# Mutating an antibody Fv against a Streptomyces MbtH family protein

A tryptophan in the loop just beyond a helix is the landmark of this site on the target, an MbtH family protein from Streptomyces. The site also takes in that helix, a strand bearing another tryptophan, and the N-terminal loop.

Target sequence: MSTHPFEDRDGTYHVLVNAENQHSLWPTRITLPAGWEVALRDQSRDRCLEFIEKNWTDMRPKTLSTSSH

Starting Fv: VH: QVQLVQSGGEVKKPGASVKVSCKASGYTFRIYAISWVRQAPGQGLEWMGWIIPINGNTNYEQKFQGRVTMTTDTSTGTAYMELRSLTSDDTAVYYCARGMVGFLGVSFPSYDQVWGQGTTVTVSS VL: DIQLTQSPDSLAVSLGERATINCKSSQSLLYSPLNENALAWYQQKPGQPPKLLIYWNSYRASGVPDRFSGSGSGTDFTLTISSLQAEDVAVYYCQQYYSTPLTFGGGTKVDIK

Folding the sequences together gives this model.
Amino acid sequence: MSTHPFEDRDGTYHVLVNAENQHSLWPTRITLPAGWEVALRDQSRDRCLEFIEKNWTDMRPKTLSTSSH
Amino acid sequence: QVQLVQSGGEVKKPGASVKVSCKASGYTFRIYAISWVRQAPGQGLEWMGWIIPINGNTNYEQKFQGRVTMTTDTSTGTAYMELRSLTSDDTAVYYCARGMVGFLGVSFPSYDQVWGQGTTVTVSS
Amino acid sequence: DIQLTQSPDSLAVSLGERATINCKSSQSLLYSPLNENALAWYQQKPGQPPKLLIYWNSYRASGVPDRFSGSGSGTDFTLTISSLQAEDVAVYYCQQYYSTPLTFGGGTKVDIK
């Protein structure tokens, strides 16, 4: 119990992505939150962080935001 | 080894601007948030905002909206905080701190949280 | 915005005795998707940056001795130093990261009696 689930080196995670291309780690044993989809399923923490680094790039324009009127 | 090294102290006149740098090393800069926190002499800690280098998204505390700009240079692994229209109330130590990318883009403290050493900004006439 | 109220503002505790610091939030900090409270505790000594002690209310950060523990839930939280040591003289802050803007408590100064 000394290690938080987001920092468990031996744990498994998903990488989640939302409609704005934001990425998040998610422990595999926790129910998926609404509005997020699995982009990488059931991998090691290191693999998930590598995926985030490679796939969440600053090449995505903020103009995909839907909050503008 | 993870480090955040900040620029040196500065003395400014009211109405000027200051830009504090925070050089990161020992980790993948783009995928961790950088928060900025200040502390006036004898006072508590005040969160100013954060920036997520990978997409440049910022979240500023409302009292600083319009006066603060947070940026990054990913080629050098450096975060910047610029505060404009300085008054004596802005005299403080300014810290950068690394945050973990978490659910819905909220920055979390982590087991090995890292803070810069602080940058003293003095605003006096 | 979520306000954090710390009590007491200061306290003096004899070496080896228990020190108890309270933090009350204006809103629940229970982060339902993880079933965790989004609360941290920091220690700060003069001339130094804050040092993370506790995050997610109950997890000790790197290098933090076992005498530090966090407890509580929802809106009421406690940092306990089970046996105060000389090096524990500092100011302690709670912080919430449930929602932006992130906010800190006003601080609690701990001294040796």

The structures and outcomes described here were all computed, and none was measured. Numbering runs sequentially along each chain. Antibody residues carry VH or VL, and unprefixed residues belong to the target.

## VH N55→D, VH Y111→E and VL Y31→W

Introducing VH N55→D, VH Y111→E and VL Y31→W gave an improvement in predicted binding over the starting design. In CDR-H2, the asparagine had simply rested against W56, whereas the aspartate also hydrogen-bonded to it and reached R60. In CDR-L1, the tryptophan met W26, where the tyrosine had found no steady partner.

The CDR-H3 change looked less favorable, trading a backbone hydrogen bond to E7 for a contact that brought like charges together. All three mutations were carried forward, although their contributions could not be separated.

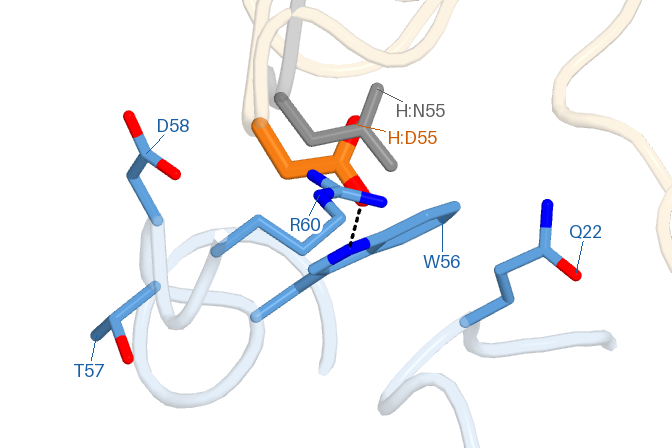
VH N55→D near Q22, W56, D58 and R60, with the old side chain gray, the new one orange and target residues blue. These views use one predicted model apiece and draw its polar contacts as dashes; the text follows the consensus of the predictions, so the two can differ.

## VH D55→L and VH L104→Q

Next came VH D55→L with VH L104→Q, which hurt predicted binding. The aspartate had hydrogen-bonded to W56, while the CDR-H3 leucine had nestled among W26, P33 and W36, its backbone bonded to S24. This candidate could not be placed reliably on the target, so its contacts were unknown. Losing the aspartate's bond or putting an amide into a hydrophobic patch could each have been costly.

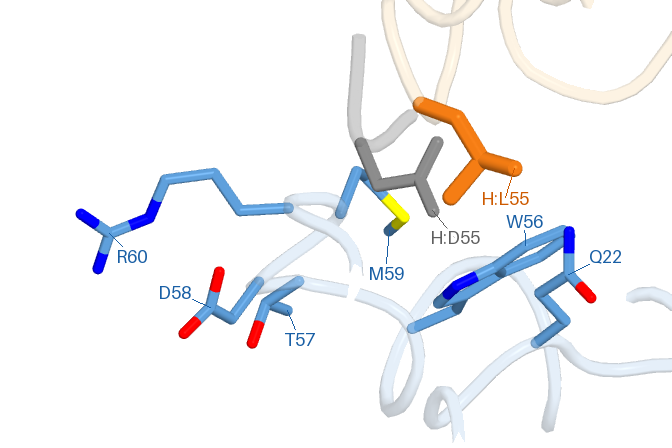
VH D55→L near target Q22, W56, D58 and R60.

## VH I54→V

According to the prediction, VH I54→V made the Fv no better or worse at holding the target. The CDR-H2 isoleucine had touched I52, E53 and W56, and the shorter valine touched W56 and T57. Nearby, VH T28 and VH R30 gained hydrogen bonds, but the VH R30 salt bridge to E53 and the VH D55 bond to W56 disappeared. Gains and losses may have cancelled, and isoleucine stayed.

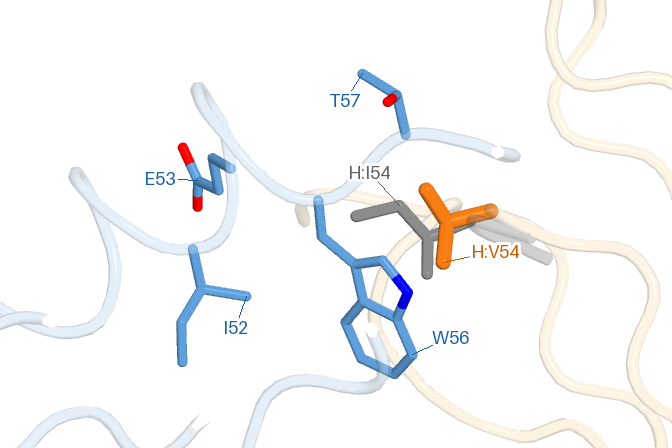
VH I54→V near target I52, E53, W56 and T57.

## VH F103→V

VH F103→V appeared to improve binding in the model. Both side chains contacted F6 and W26 from CDR-H3, so an aromatic ring was evidently unnecessary there. Elsewhere, VL W31 lost contact with W26, and VL Y55 no longer leaned on E7. The compact valine may have fitted more easily between the target's rings, though the contacts alone did not explain the gain. It was kept.

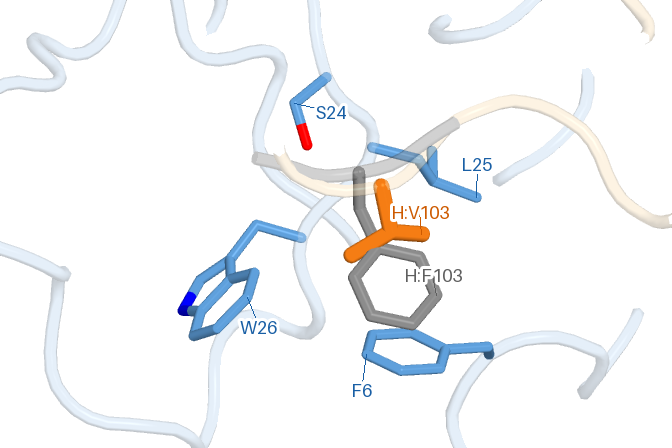
VH F103→V near target F6, S24, L25 and W26.

## VH A33→G and VL R60→M

Set against the best design so far, the candidate with VH A33→G and VL R60→M showed superior predicted binding. Neither position, in CDR-H1 and CDR-L2 respectively, made steady contact with the target before or after, so the interface offered no explanation. Both mutations were carried forward.

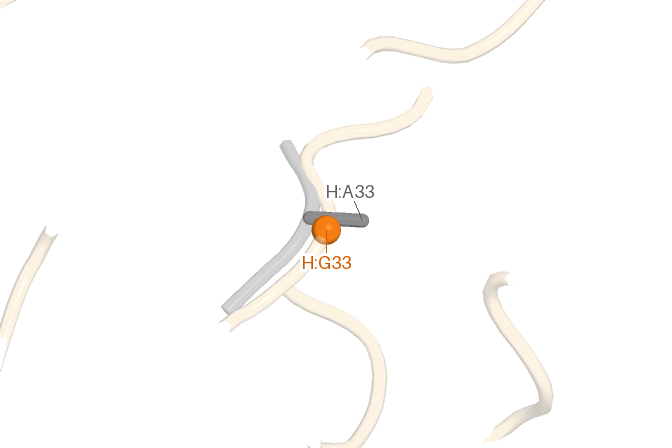
VH A33→G, with no target residue close enough to draw.

## VH I54→K

Swapping in VH I54→K left the Fv a weaker predicted binder. Lysine preserved the contact with W56, reached E53 and hydrogen-bonded to the backbone of both. However, VH R30 lost its own bond to the E53 backbone, and VH V101 came away from L25 and L49. The new bonds seemed to come at the neighbors' expense, and the mutation was dropped.

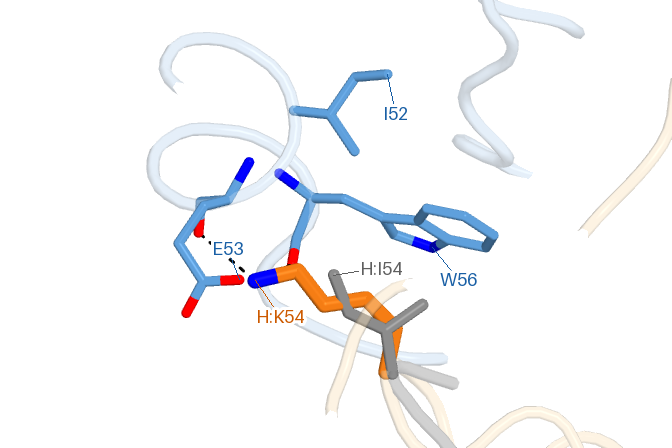
VH I54→K near target I52, E53 and W56.

## VL L34→K

Introducing VL L34→K brought a steep decline in predicted binding. This CDR-L1 leucine had lain against F6 and I30, whereas lysine kept I30 but exchanged F6 for P5. Leaving the aromatic ring and placing a charge in nonpolar surroundings probably explained the damage. Leucine stayed.

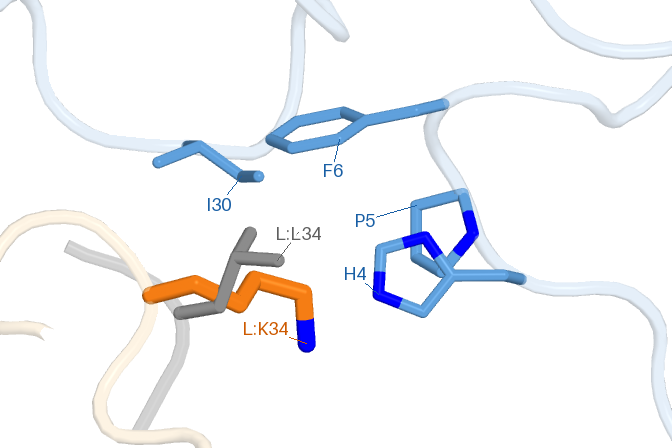
VL L34→K near target H4, P5, F6 and I30.

## VH R30→K and VL Y59→R

As for VH R30→K with VL Y59→R, the pair hurt modelled binding. In CDR-H1, lysine touched E53 but lacked the arginine's hydrogen bond to its backbone. In CDR-L2, tyrosine had lain along T3 and H4, while arginine kept H4 and bonded to the backbone of S2 and T3. Either mutation could have been responsible, and neither was kept.

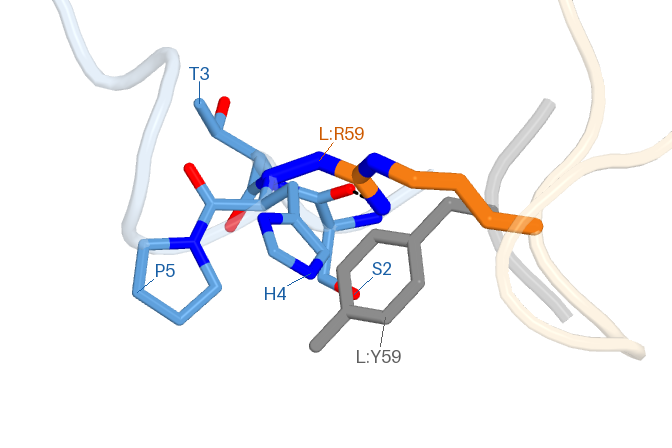
VL Y59→R near target S2, T3, H4 and P5.

## VH G102→P

By the prediction, VH G102→P made the Fv better at holding the target. Glycine had only grazed H23, S24 and L25, whereas proline set its ring against W56. Proline also restricts the backbone, so it may have helped by steadying CDR-H3 as well as by adding nonpolar surface. It joined the design.

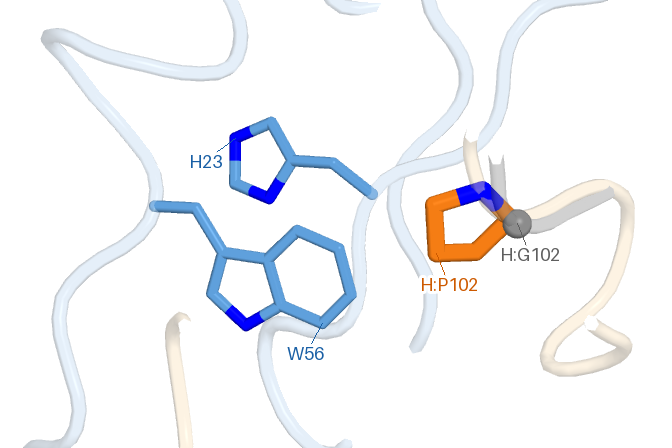
VH G102→P near target H23 and W56.

## VH I31→T

VH I31→T appeared to have essentially no effect on computed binding. The CDR-H1 isoleucine had spanned L49 and E53 on the helix, and the smaller, more polar threonine reached only E53. That suggested this particular contact with L49 was worth little. Isoleucine was retained.

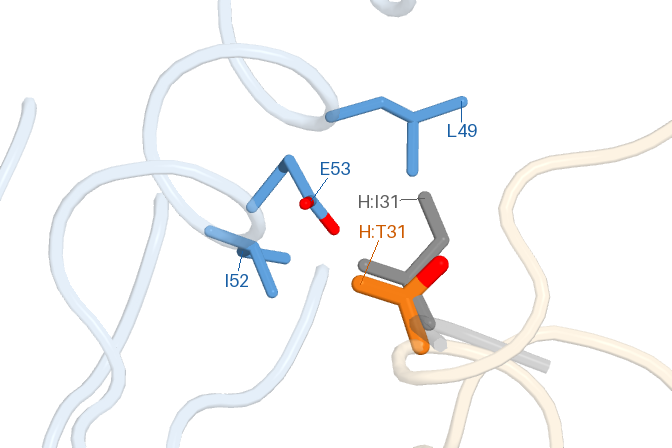
VH I31→T near target L49, I52 and E53.

## VH N57→E and VH S110→Y

Compared with the best design so far, the candidate carrying VH N57→E and VH S110→Y was inferior in predicted binding. The CDR-H2 residue merely brushed Q22 in either form. In CDR-H3, serine had hydrogen-bonded to E7, which the bulky tyrosine scarcely reached. VL Y55 settled against E7, and VL Y59 lost P5. The missing serine bond seemed the likelier cause, though it was not isolated. Both mutations were discarded.

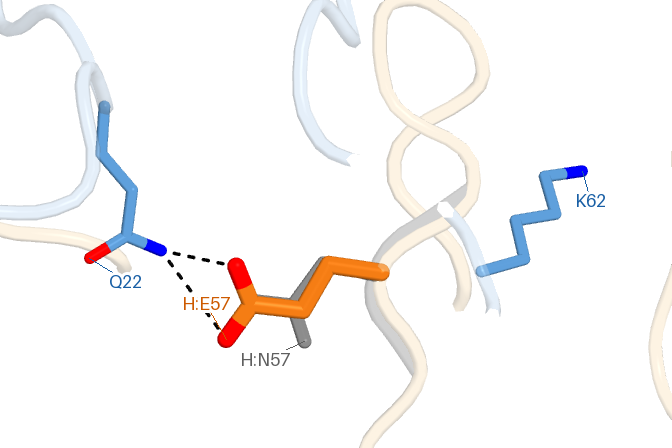
VH N57→E near target Q22 and K62.

## VL P33→I

Swapping in VL P33→I produced a weaker binder in the model. Like the CDR-L1 proline, isoleucine contacted W26, and it also reached the target's P33. Elsewhere, VH I54 gained I52 while VL Y59 lost P5. These contacts gave no clear reason for the decline, but proline may have been maintaining the loop's shape. It stayed.

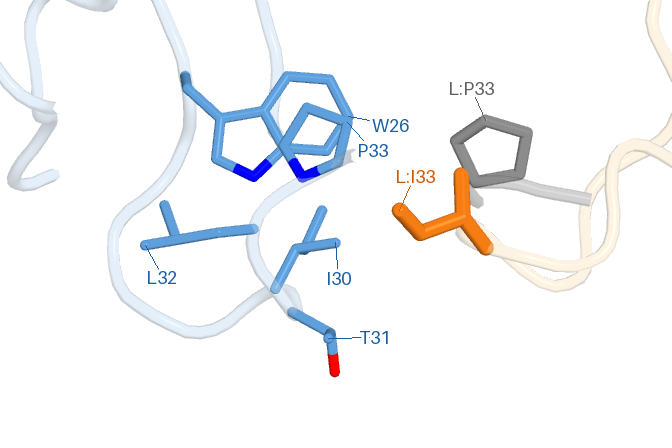
VL P33→I near target W26, I30 and P33.

## VH M100→V

With VH M100→V came a decline in predicted binding. Methionine had stretched from CDR-H3 to both F6 and E7, while valine contacted only E7. The branched side chain was probably too short to reach the ring, and methionine was retained.

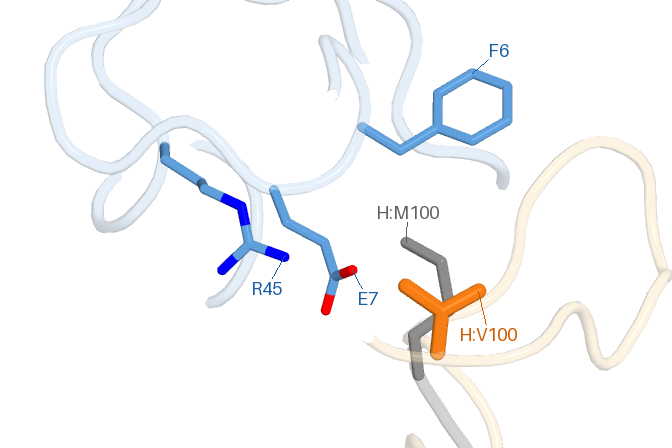
VH M100→V near target F6, E7 and R45.

## VH N59→L

Then there was VH N59→L, which did not appreciably change predicted binding. Neither side chain at this CDR-H2 position engaged the target steadily, consistent with its tolerating both polar and nonpolar residues. The mutation was not adopted.

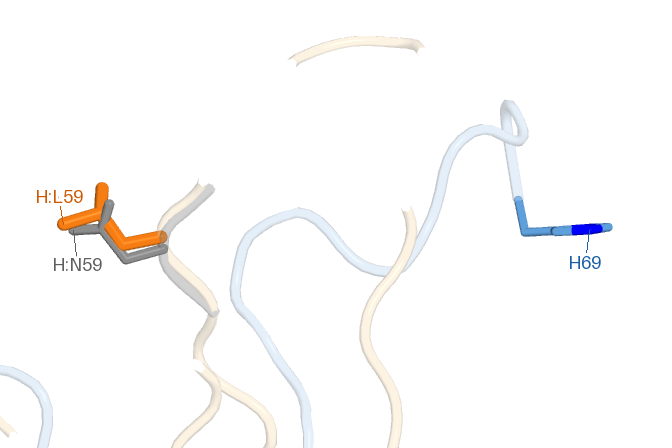
VH N59→L near target H69.

## VH I54→L, VH D55→N and VH S110→L

According to the prediction, VH I54→L, VH D55→N and VH S110→L together made the Fv far worse at holding the target. Both CDR-H2 residues still touched W56, but asparagine lacked the aspartate's hydrogen bond. Leucine could not replace the serine's bond to E7, and VH E111 also stopped resting against E7. A new backbone bond between VH P102 and L25 did not compensate. Losing polar anchors on separate parts of the site plausibly explained the large drop, and the set was rejected.

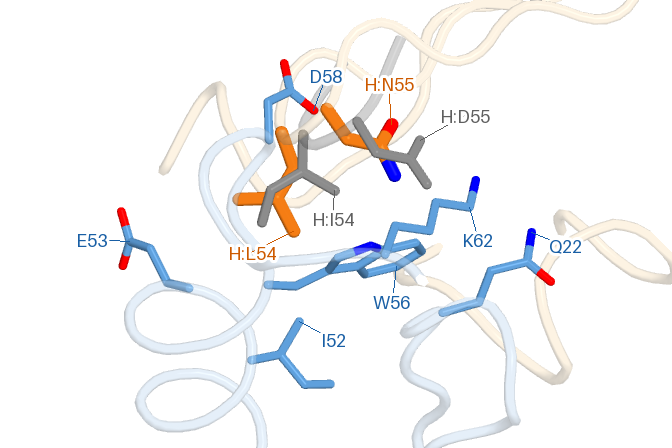
VH D55→N and VH I54→L near target I52, E53, W56 and D58.

## VL S99→Q

VL S99→Q appeared to leave modelled binding about where it was. Serine had no steady target contact from this CDR-L3 position, and the longer glutamine found none either. Serine stayed.

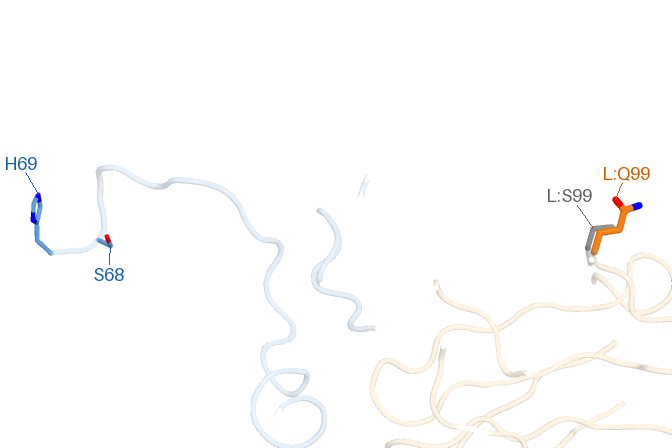
VL S99→Q near target S68 and H69.

## VH S107→P

Set against the best design so far, the VH S107→P candidate was superior in predicted binding. Neither residue contacted the target steadily, and VH P102, VH E111 and VL L34 lost their close fit against W56, E7 and I30, respectively. The contacts therefore did not explain the gain, although a stiffer CDR-H3 was one possibility. The proline was kept.

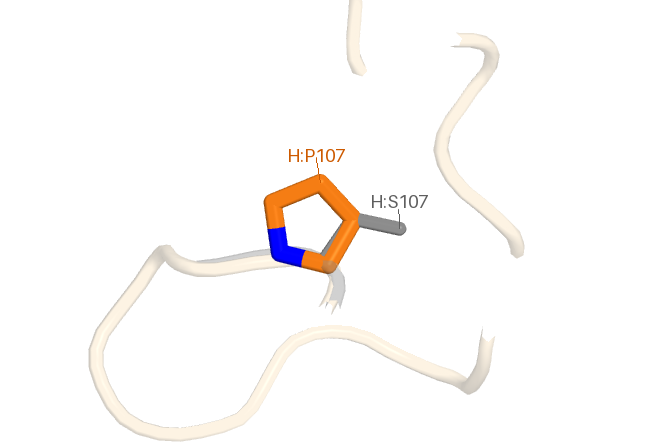
VH S107→P, with no target residue close enough to draw.

## The final design and what the target wants

That last candidate was the best overall, with far better predicted binding than the start and a confidently modelled interface. It carried VH A33→G, VH N55→D, VH G102→P, VH F103→V, VH S107→P, VH Y111→E, VL Y31→W and VL R60→M.

Final Fv: VH: QVQLVQSGGEVKKPGASVKVSCKASGYTFRIYGISWVRQAPGQGLEWMGWIIPIDGNTNYEQKFQGRVTMTTDTSTGTAYMELRSLTSDDTAVYYCARGMVPVLGVPFPSEDQVWGQGTTVTVSS VL: DIQLTQSPDSLAVSLGERATINCKSSQSLLWSPLNENALAWYQQKPGQPPKLLIYWNSYMASGVPDRFSGSGSGTDFTLTISSLQAEDVAVYYCQQYYSTPLTFGGGTKVDIK

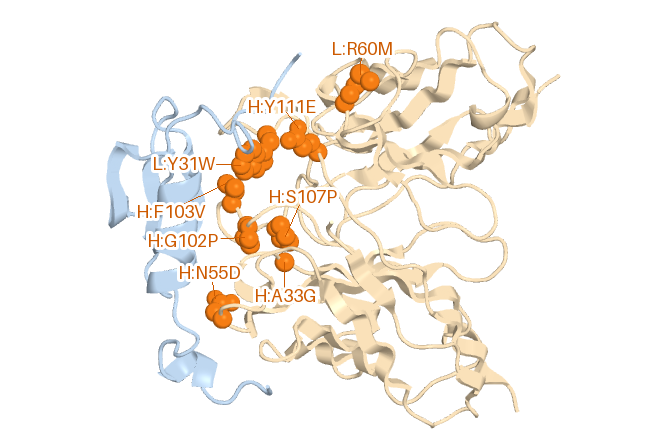
The whole final complex, with the target pale blue, the binder pale orange and side chains that differ from the start as orange spheres.

The predictions favored nonpolar cover for F6 and W26, provided by the long VH M100, the compact VH V103, VL P33 and VL L34, with VH L104 extending toward W36. At W56 they favored a branched aliphatic residue at VH 54 beside a hydrogen-bonding aspartate at VH 55. The best design also retained the bonds from VH R30 to the E53 backbone and from VH S110 to E7, and the ring of VL Y59 against H4. The evidence for those residues, as for VH D55 and VH L104, came only from combined mutations. Within CDR-H3, prolines at VH 102 and VH 107 were each favored individually.

The predictions argued against lysine at VL 34 or VH 54, shortening VH M100, replacing VL P33 with isoleucine, and combinations that sacrificed the hydrogen bonds to W56 or from VH S110 to E7. New hydrogen bonds did not reliably improve predicted binding when established contacts were lost along the way.